# A nanobody against the strand surface of a phage ssDNA binding protein

The surface this nanobody covers is made mostly of β-strands, with loops at the edge. Exposed phenylalanines form an aromatic patch, and around it lie lysines, arginines and an aspartate. It belongs to a single-stranded DNA (ssDNA) binding protein from an unclassified member of the Caudoviricetes.

Target sequence: MAIVILKDVKVGRVFFGGKGAEFVESFTKQDGTTGTKKYSAFFDAPHGLNEGDTGNVSGLLSVKARLWEREGEPAVPMADIVLNSPRFEATGGSDDSDTPF

Starting nanobody: QVQLQESGGGLVQAGDSLRLSCTTSGSTSSIRVRGWFRQAPGEEREFGASITWLGNTYYADSVKGRFTISRDNAKNTVYLQMNSLKAEDTAVYYCAASNNYPDDSAEEFNYWGQGTQVTVSS

A model of the two together, with the target as the first chain:
Amino acid sequence: MAIVILKDVKVGRVFFGGKGAEFVESFTKQDGTTGTKKYSAFFDAPHGLNEGDTGNVSGLLSVKARLWEREGEPAVPMADIVLNSPRFEATGGSDDSDTPF
Amino acid sequence: QVQLQESGGGLVQAGDSLRLSCTTSGSTSSIRVRGWFRQAPGEEREFGASITWLGNTYYADSVKGRFTISRDNAKNTVYLQMNSLKAEDTAVYYCAASNNYPDDSAEEFNYWGQGTQVTVSS
């Protein structure tokens, strides 16, 4: 069982009535463009996070591989990357959009 | 193509227990969440409970503590154990499944069963 710490992630989609969250890790590819990795996290109670929040998240990593298949095309390997028992620590992330006015 | 088949509904008295089953068939490898909604006459479908492919569970406040969702992956089946049933639990219960991680809204579920009637009498 692997414990991972993801630094400088952004909260993406929130789901399951605020008990689920997507965390997005960004990186710079060799060609200078931005890539992302997405992690789904499941909390025991509503987490209070909002899309766009930034910080660090830790948790227990689970990965489920599967094949996406469509007739006439090669099977595509896909993965669900999940963090269990997540802990999120905000690192700021406020900008002008967080101001009420 | 995903098919869902509910079973286990019926007429019971208040305070009784009942277990619903939902068997999934077809192209099931991409299903991430299975769950139960219910619909009383004249009302919208209301979220009851859901379970992820990892076993994480989520419940509506109205059923929390009385209903338990579980699964048997070998049988491609999810169960809803309903305890301490009340007259207000009377509804058609629908099994649903999603290829994503939906919120508690019916619009985010991709596949639906035909429903099974649960009637709780005083």

All structures and binding effects described here come from computation, and only experiments could confirm them. Residues are numbered sequentially along each chain, without an antibody numbering scheme. Every change is made in the nanobody, and each trial is compared with the template, the best design so far.

## CDR2 and CDR3 over the aromatic patch

Trial 1 changes asparagine 56 to valine and tyrosine 101 to valine, and is predicted to impair binding. In the template, Asn56 of CDR2 rests on target Phe42. Tyr101 of CDR3 lies against target Phe15, Ser40 and Phe42, while its backbone hydrogen-bonds to target Arg13. Valine probably cannot span that patch, but the variant has no reliable pose to show which change matters.

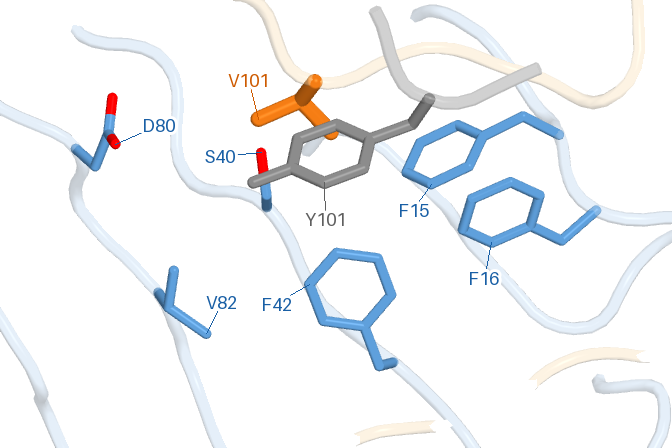
Tyrosine 101 to valine, with the old side chain gray, the new one orange, and target residues including Phe15, Ser40 and Phe42 blue. Only one of the repeated predictions is pictured each time, with dashes for its possible hydrogen bonds; the discussion ignores those that don't recur across predictions.

Trial 2, tyrosine 58 to threonine with aspartate 103 to proline, is expected to give a weaker binder. Tyr58 contacts target Phe16, Lys19 and Phe42, and Asp103 touches target Phe15 and hydrogen-bonds to the backbone of Phe16 and Gly17. The new pose is uncertain, though threonine offers less surface and proline's side chain cannot make those bonds.

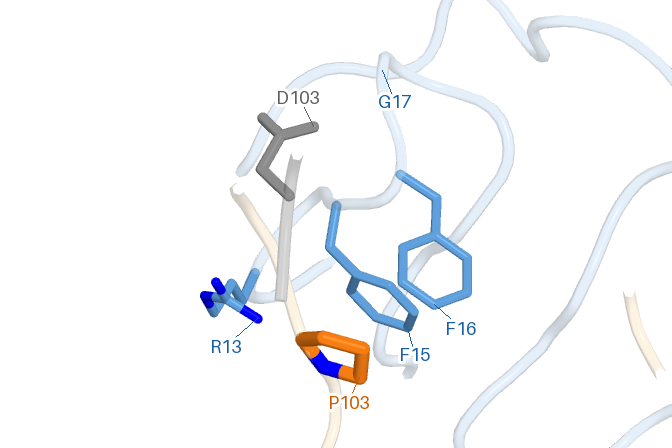
Aspartate 103 to proline, overlaid on the template's pose, with target Phe15, Phe16 and Gly17.

In trial 3, tyrosine 58 to valine with tyrosine 101 to aspartate is predicted to be deleterious. The variant cannot be placed with confidence, plausibly because two rings leave the aromatic patch and a charge replaces one of them.

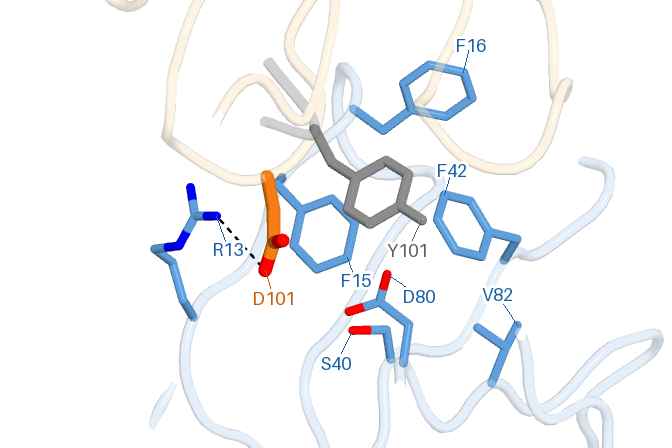
Tyrosine 101 to aspartate, with target Arg13, Phe15 and Phe42.

## Around target Arg66 and Phe16

Trial 4 changes threonine 28 to valine and asparagine 99 to leucine, and is predicted to improve binding. Position 28 makes no lasting contact before or after, and position 99 goes from none to grazing target Arg66. These contacts do little to explain the gain. Both changes enter the template.

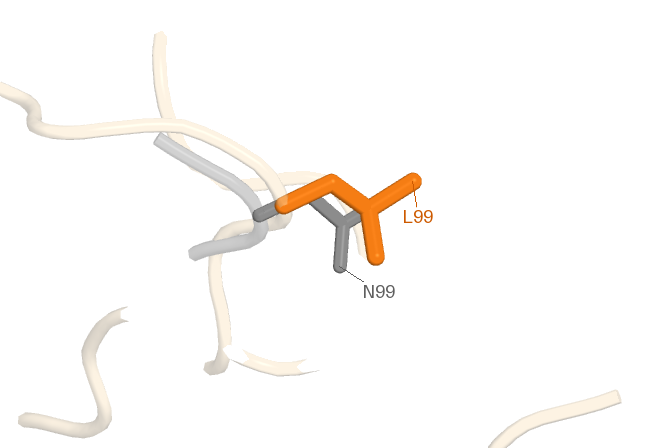
Asparagine 99 to leucine, with no target residue near enough to draw.

Tyrosine 58 to methionine, in trial 5, is predicted to be neutral and is not kept. In this template the tyrosine touches target Phe16 and Gly17. Methionine retains the Phe16 contact, so a flexible nonpolar chain seems an adequate substitute.

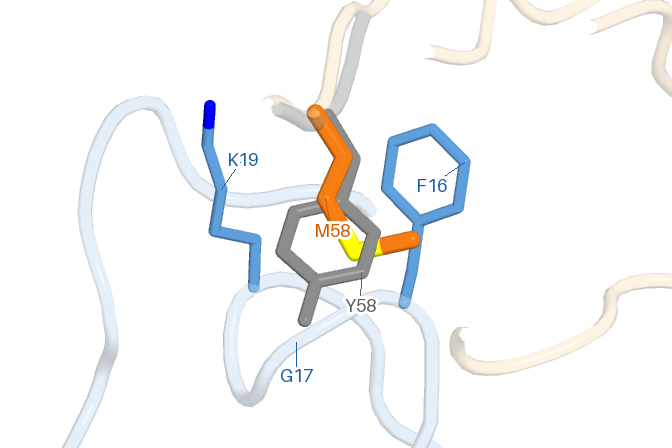
Tyrosine 58 to methionine, with target Phe16, Gly17 and Lys19.

In trial 6, arginine 32 to leucine is predicted to be beneficial. Arg32 of CDR1 forms a salt bridge with target Asp80 but sits near the positive charge of target Arg66. Leucine settles against target Lys64, Arg66 and Asp80. New hydrogen bonds also join the backbones of binder Ser29 and Ser30 to target Lys64 and Arg66, respectively, and Ser30 to the backbone of target Leu67. Relief of repulsion and a closer fit apparently outweigh the lost salt bridge. Leu32 is carried forward.

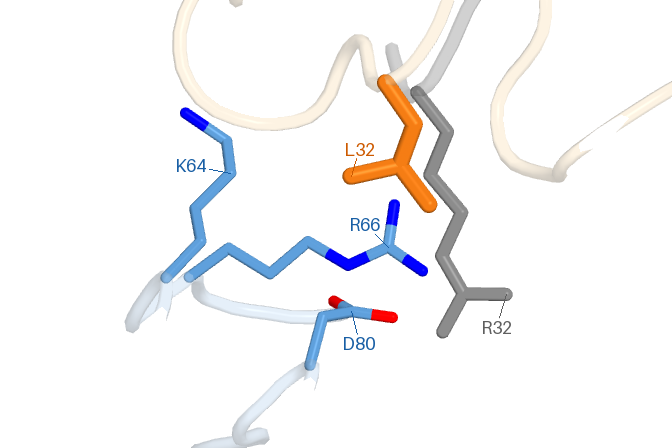
Arginine 32 to leucine, with target Lys64, Arg66 and Asp80.

Trial 7 pairs tyrosine 58 to methionine with proline 102 to aspartate and is predicted to impair binding. Met58 again meets target Phe16, but Asp102 only brushes that residue, where Pro102 makes a backbone-to-backbone hydrogen bond. Target Arg13 also loses its hydrogen bond with binder Tyr101 and its salt bridge with binder Glu108. Given trial 5, the likelier cause is removal of the proline, which may hold CDR3 in shape.

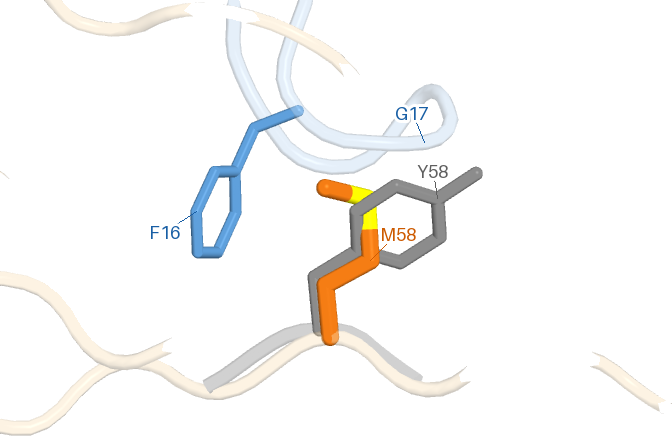
Tyrosine 58 to methionine, with target Phe16 and Gly17.

## CDR2 and CDR1 along the strands

Trial 8, leucine 54 to isoleucine with tyrosine 101 to lysine, is expected to give a much weaker binder. Leu54 lies on target Ser62 and Val82 in the template, and no dependable pose emerges for the variant. Lysine would remove the ring and bring positive charge near target Arg13, although isoleucine may contribute too.

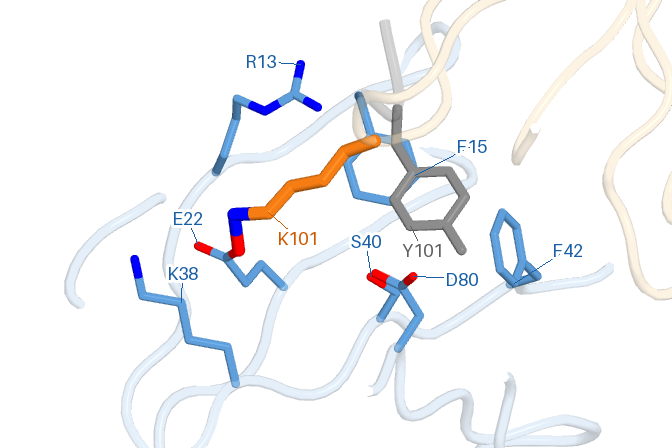
Tyrosine 101 to lysine, with target Arg13, Phe15 and Phe42.

Trial 9 changes leucine 54 to glutamine and tyrosine 58 to histidine, and is predicted to leave binding about the same. Gln54 stays against target Val82 and hydrogen-bonds to target Ser62 and Asn84, while His58 preserves the tyrosine's contacts. Binder Asp103 loses its bond to target Phe16, perhaps offsetting the new ones. The template stands.

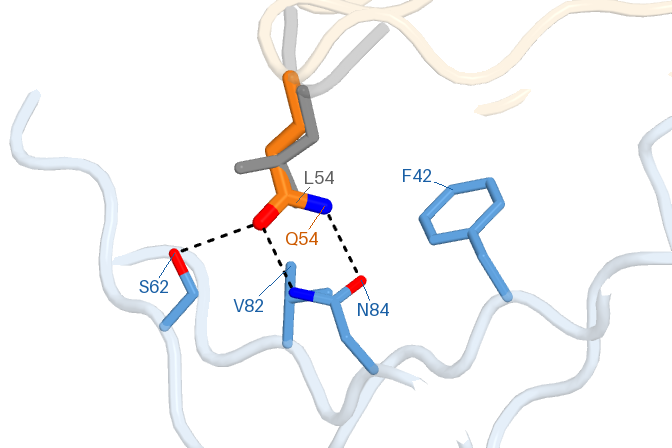
Leucine 54 to glutamine, with target Ser62, Val82 and Asn84.

Serine 50 to threonine, in trial 10, is predicted to be neutral and is not adopted. Either side chain only skims target Phe16, and a new contact between binder Trp53 and target Val82 brings no evident advantage.

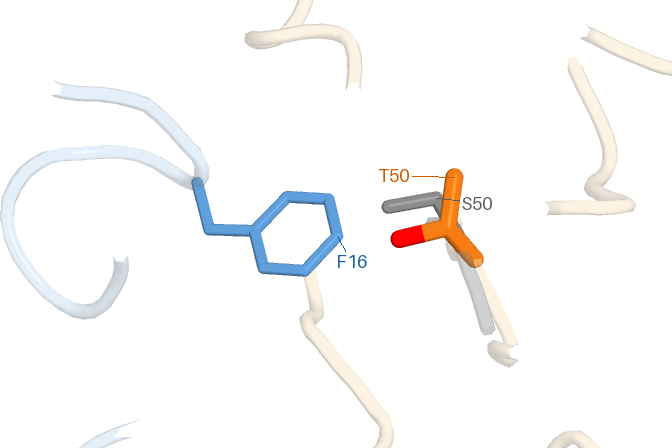
Serine 50 to threonine, with target Phe16.

Trial 11 changes leucine 32 to arginine and leucine 99 to asparagine, and is predicted to impair binding severely. In the template, Leu32 lies against target Lys64, Arg66 and Asp80, and Leu99 now leans on target Trp68 with its backbone bonded to Arg66. Restoring both starting residues leaves the pose unresolved, consistent with renewed repulsion and lost packing.

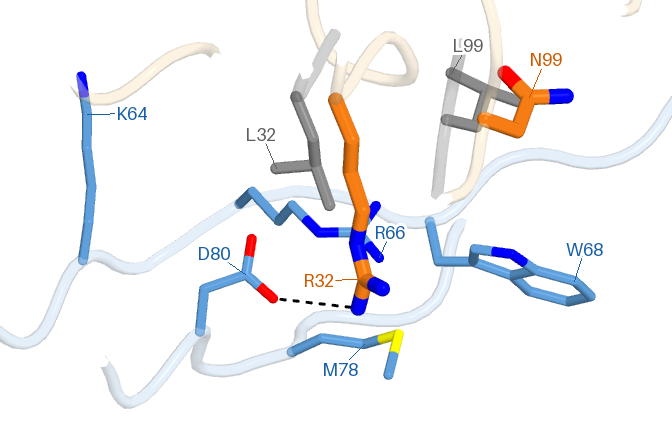
Leucine 32 to arginine and leucine 99 to asparagine, with target Lys64, Arg66, Trp68 and Asp80.

In trial 12, serine 29 to asparagine with leucine 32 to aspartate is predicted to be strongly deleterious. With no trustworthy pose, the fate of Ser29's backbone bond to target Lys64 is unknown. Aspartate might seem to suit target Lys64 and Arg66, but it lacks leucine's nonpolar surface and may be repelled by target Asp80.

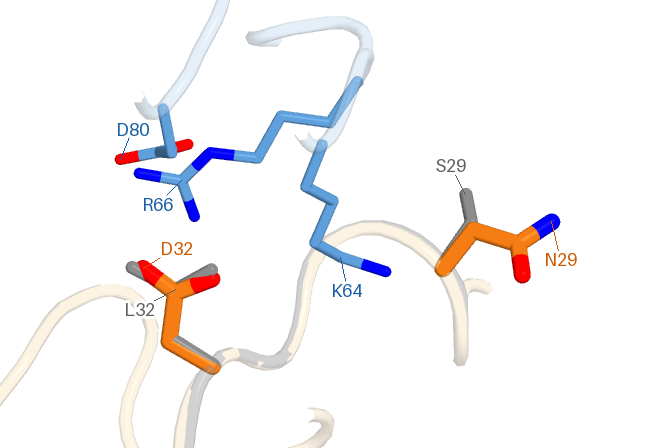
Leucine 32 to aspartate and serine 29 to asparagine, overlaid on the template's pose, with target Lys64, Arg66 and Asp80.

Trial 13, leucine 54 to methionine with aspartate 103 to glycine, is expected to yield a weaker binder. Met54 keeps target Val82 and trades Ser62 for Phe42. Gly103 hardly reaches target Phe15 and Phe16, and the aspartate's hydrogen bonds disappear. That loss, with a looser loop, is a plausible cause, though the changes are not separated.

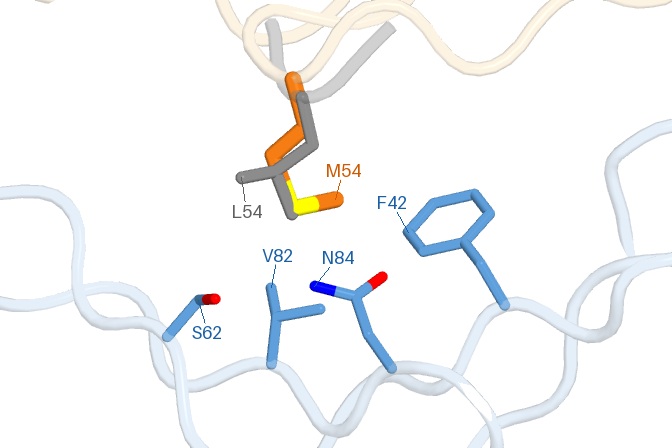
Leucine 54 to methionine, with target Phe42, Ser62 and Val82.

## CDR3 between target Trp68 and Arg13

Trial 14 changes asparagine 100 to glutamate and serine 105 to arginine, and is predicted to improve binding. Neither original residue holds a contact. Glu100 just reaches target Trp68 and Arg105 stays clear, while binder Ser30 and Asp103 lose their bonds to target Leu67 and Phe16, respectively. Glutamate may complement the basic surface, but the contacts do not account for the result. Both changes join the template.

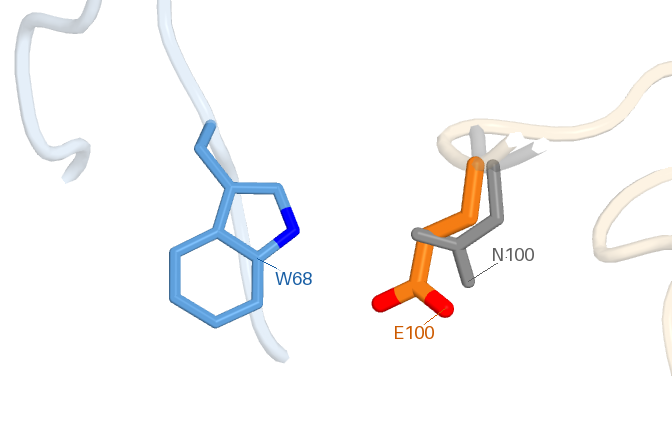
Asparagine 100 to glutamate, with target Trp68.

In trial 15, asparagine 56 to aspartate with tyrosine 101 to phenylalanine is predicted to impair binding greatly. Phe101 keeps the tyrosine's contacts. Asp56 remains on target Phe42 but leaves Phe16, which binder Val33 now touches. The cost may come from placing a charge against an aromatic ring, from the missing hydroxyl, or from both.

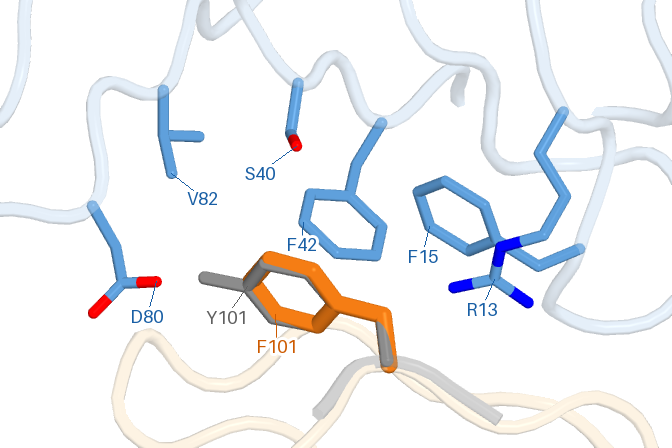
Tyrosine 101 to phenylalanine, with target Phe15, Ser40 and Phe42.

Trial 16, serine 50 to threonine with tyrosine 101 to arginine, is expected to give a far weaker binder. Thr50 now sits more fully on target Phe16, but Arg101 abandons the aromatic patch and lies against the like charge of target Arg13. Other contacts rearrange, with binder Trp53 gaining target Phe42 and Val82, and binder Ser29 and Leu32 losing target Lys64. Trial 10 suggests that the threonine is not the main cause.

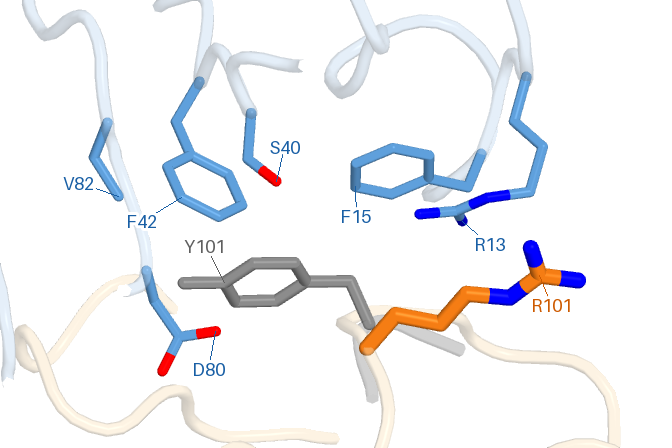
Tyrosine 101 to arginine, with target Arg13, Phe15 and Phe42.

Serine 27 to alanine with tyrosine 101 to phenylalanine, in trial 17, is predicted to be deleterious. Position 27 loses a faint contact with target Glu69, while Phe101 retains the tyrosine's partners and adds target Val82. The hydroxyl may matter, though the contacts do not show why and phenylalanine is never tried alone. The larger drop in trial 15 hints at a separate cost from Asp56.

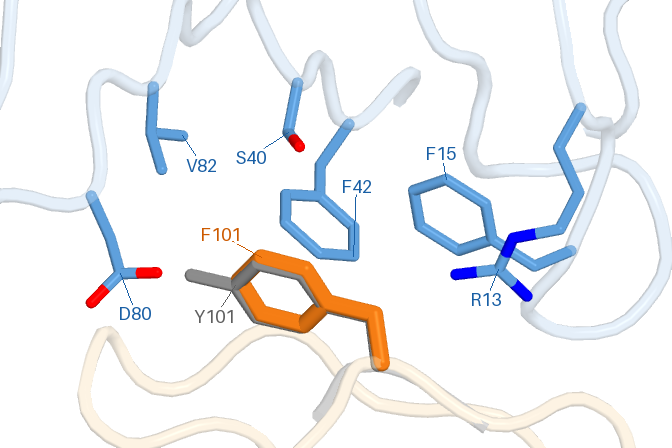
Tyrosine 101 to phenylalanine, with target Phe15, Phe42 and Val82.

Trial 18 changes tyrosine 101 to lysine and proline 102 to valine, and is predicted to be strongly deleterious. Lys101 leaves the aromatic patch for target Arg13, again pairing like charges. Val102 loses proline's backbone bond to target Phe16, bonds instead to Arg13, and touches target Phe15, Phe16 and Phe42. This appears to be poor compensation for the ring.

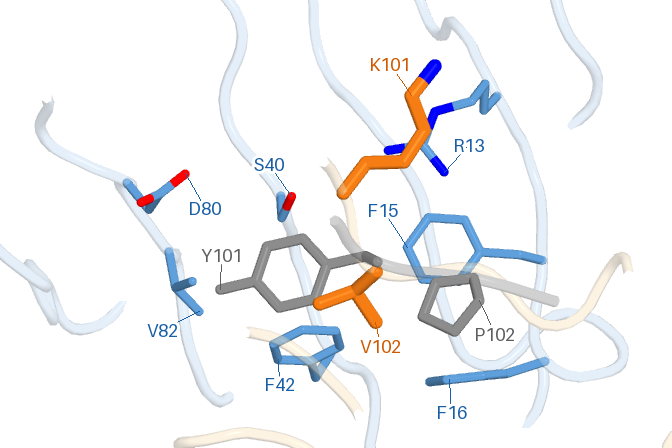
Tyrosine 101 to lysine and proline 102 to valine, with target Arg13, Phe15, Phe16 and Phe42.

In trial 19, tyrosine 101 to arginine alone is predicted to impair binding severely. Contacts with target Phe15, Ser40 and Phe42 give way to a close approach to target Arg13, and binder Ser30 and Thr57 lose backbone bonds to target Arg66 and Lys19. This single change suffices for a large loss, probably through both forfeited packing and repulsion.

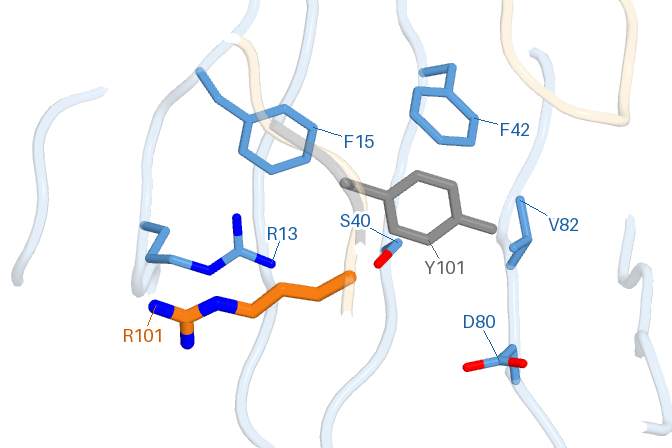
Tyrosine 101 to arginine, with target Arg13, Phe15, Ser40 and Phe42.

## The interface as a whole

The best design is the template from trial 14. It carries threonine 28 to valine, arginine 32 to leucine, asparagine 99 to leucine, asparagine 100 to glutamate and serine 105 to arginine. It is expected to be a much stronger binder than the starting nanobody, and its interface is modelled with moderate confidence.

Final nanobody: QVQLQESGGGLVQAGDSLRLSCTTSGSVSSILVRGWFRQAPGEEREFGASITWLGNTYYADSVKGRFTISRDNAKNTVYLQMNSLKAEDTAVYYCAASLEYPDDRAEEFNYWGQGTQVTVSS

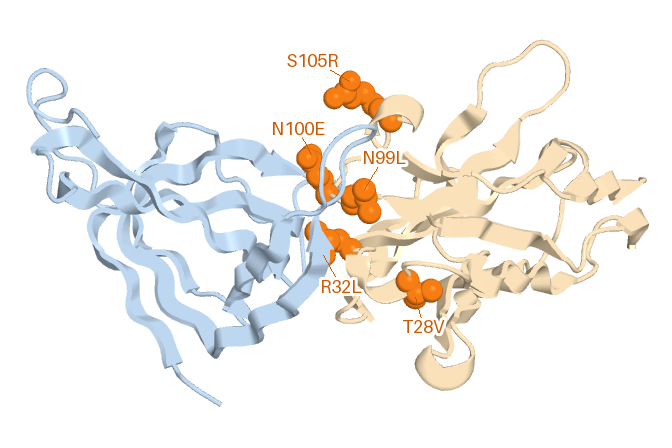
The final complex, with the target pale blue, the nanobody pale orange and the side chains that differ from the start as orange spheres.

The predictions favor a binder with tyrosine at 101 against target Phe15 and Phe42, and an uncharged, nonpolar leucine at 32 among target Lys64, Arg66 and Asp80. Paired changes also support keeping binder Pro102 and Asp103, which bond to the target's backbone, and Leu99 near target Arg66. Binder Val28, Glu100 and Arg105 accompany predicted gains without clear individual roles.

CDR2 is more permissive, accepting threonine at 50, methionine at 58, or glutamine at 54 together with histidine at 58. The predictions argue most clearly against positive charge at 101, beside target Arg13, and against arginine at 32. On the less direct evidence of paired changes, they also disfavor aspartate at 32 or 56 and every other replacement tried for Tyr101, even phenylalanine.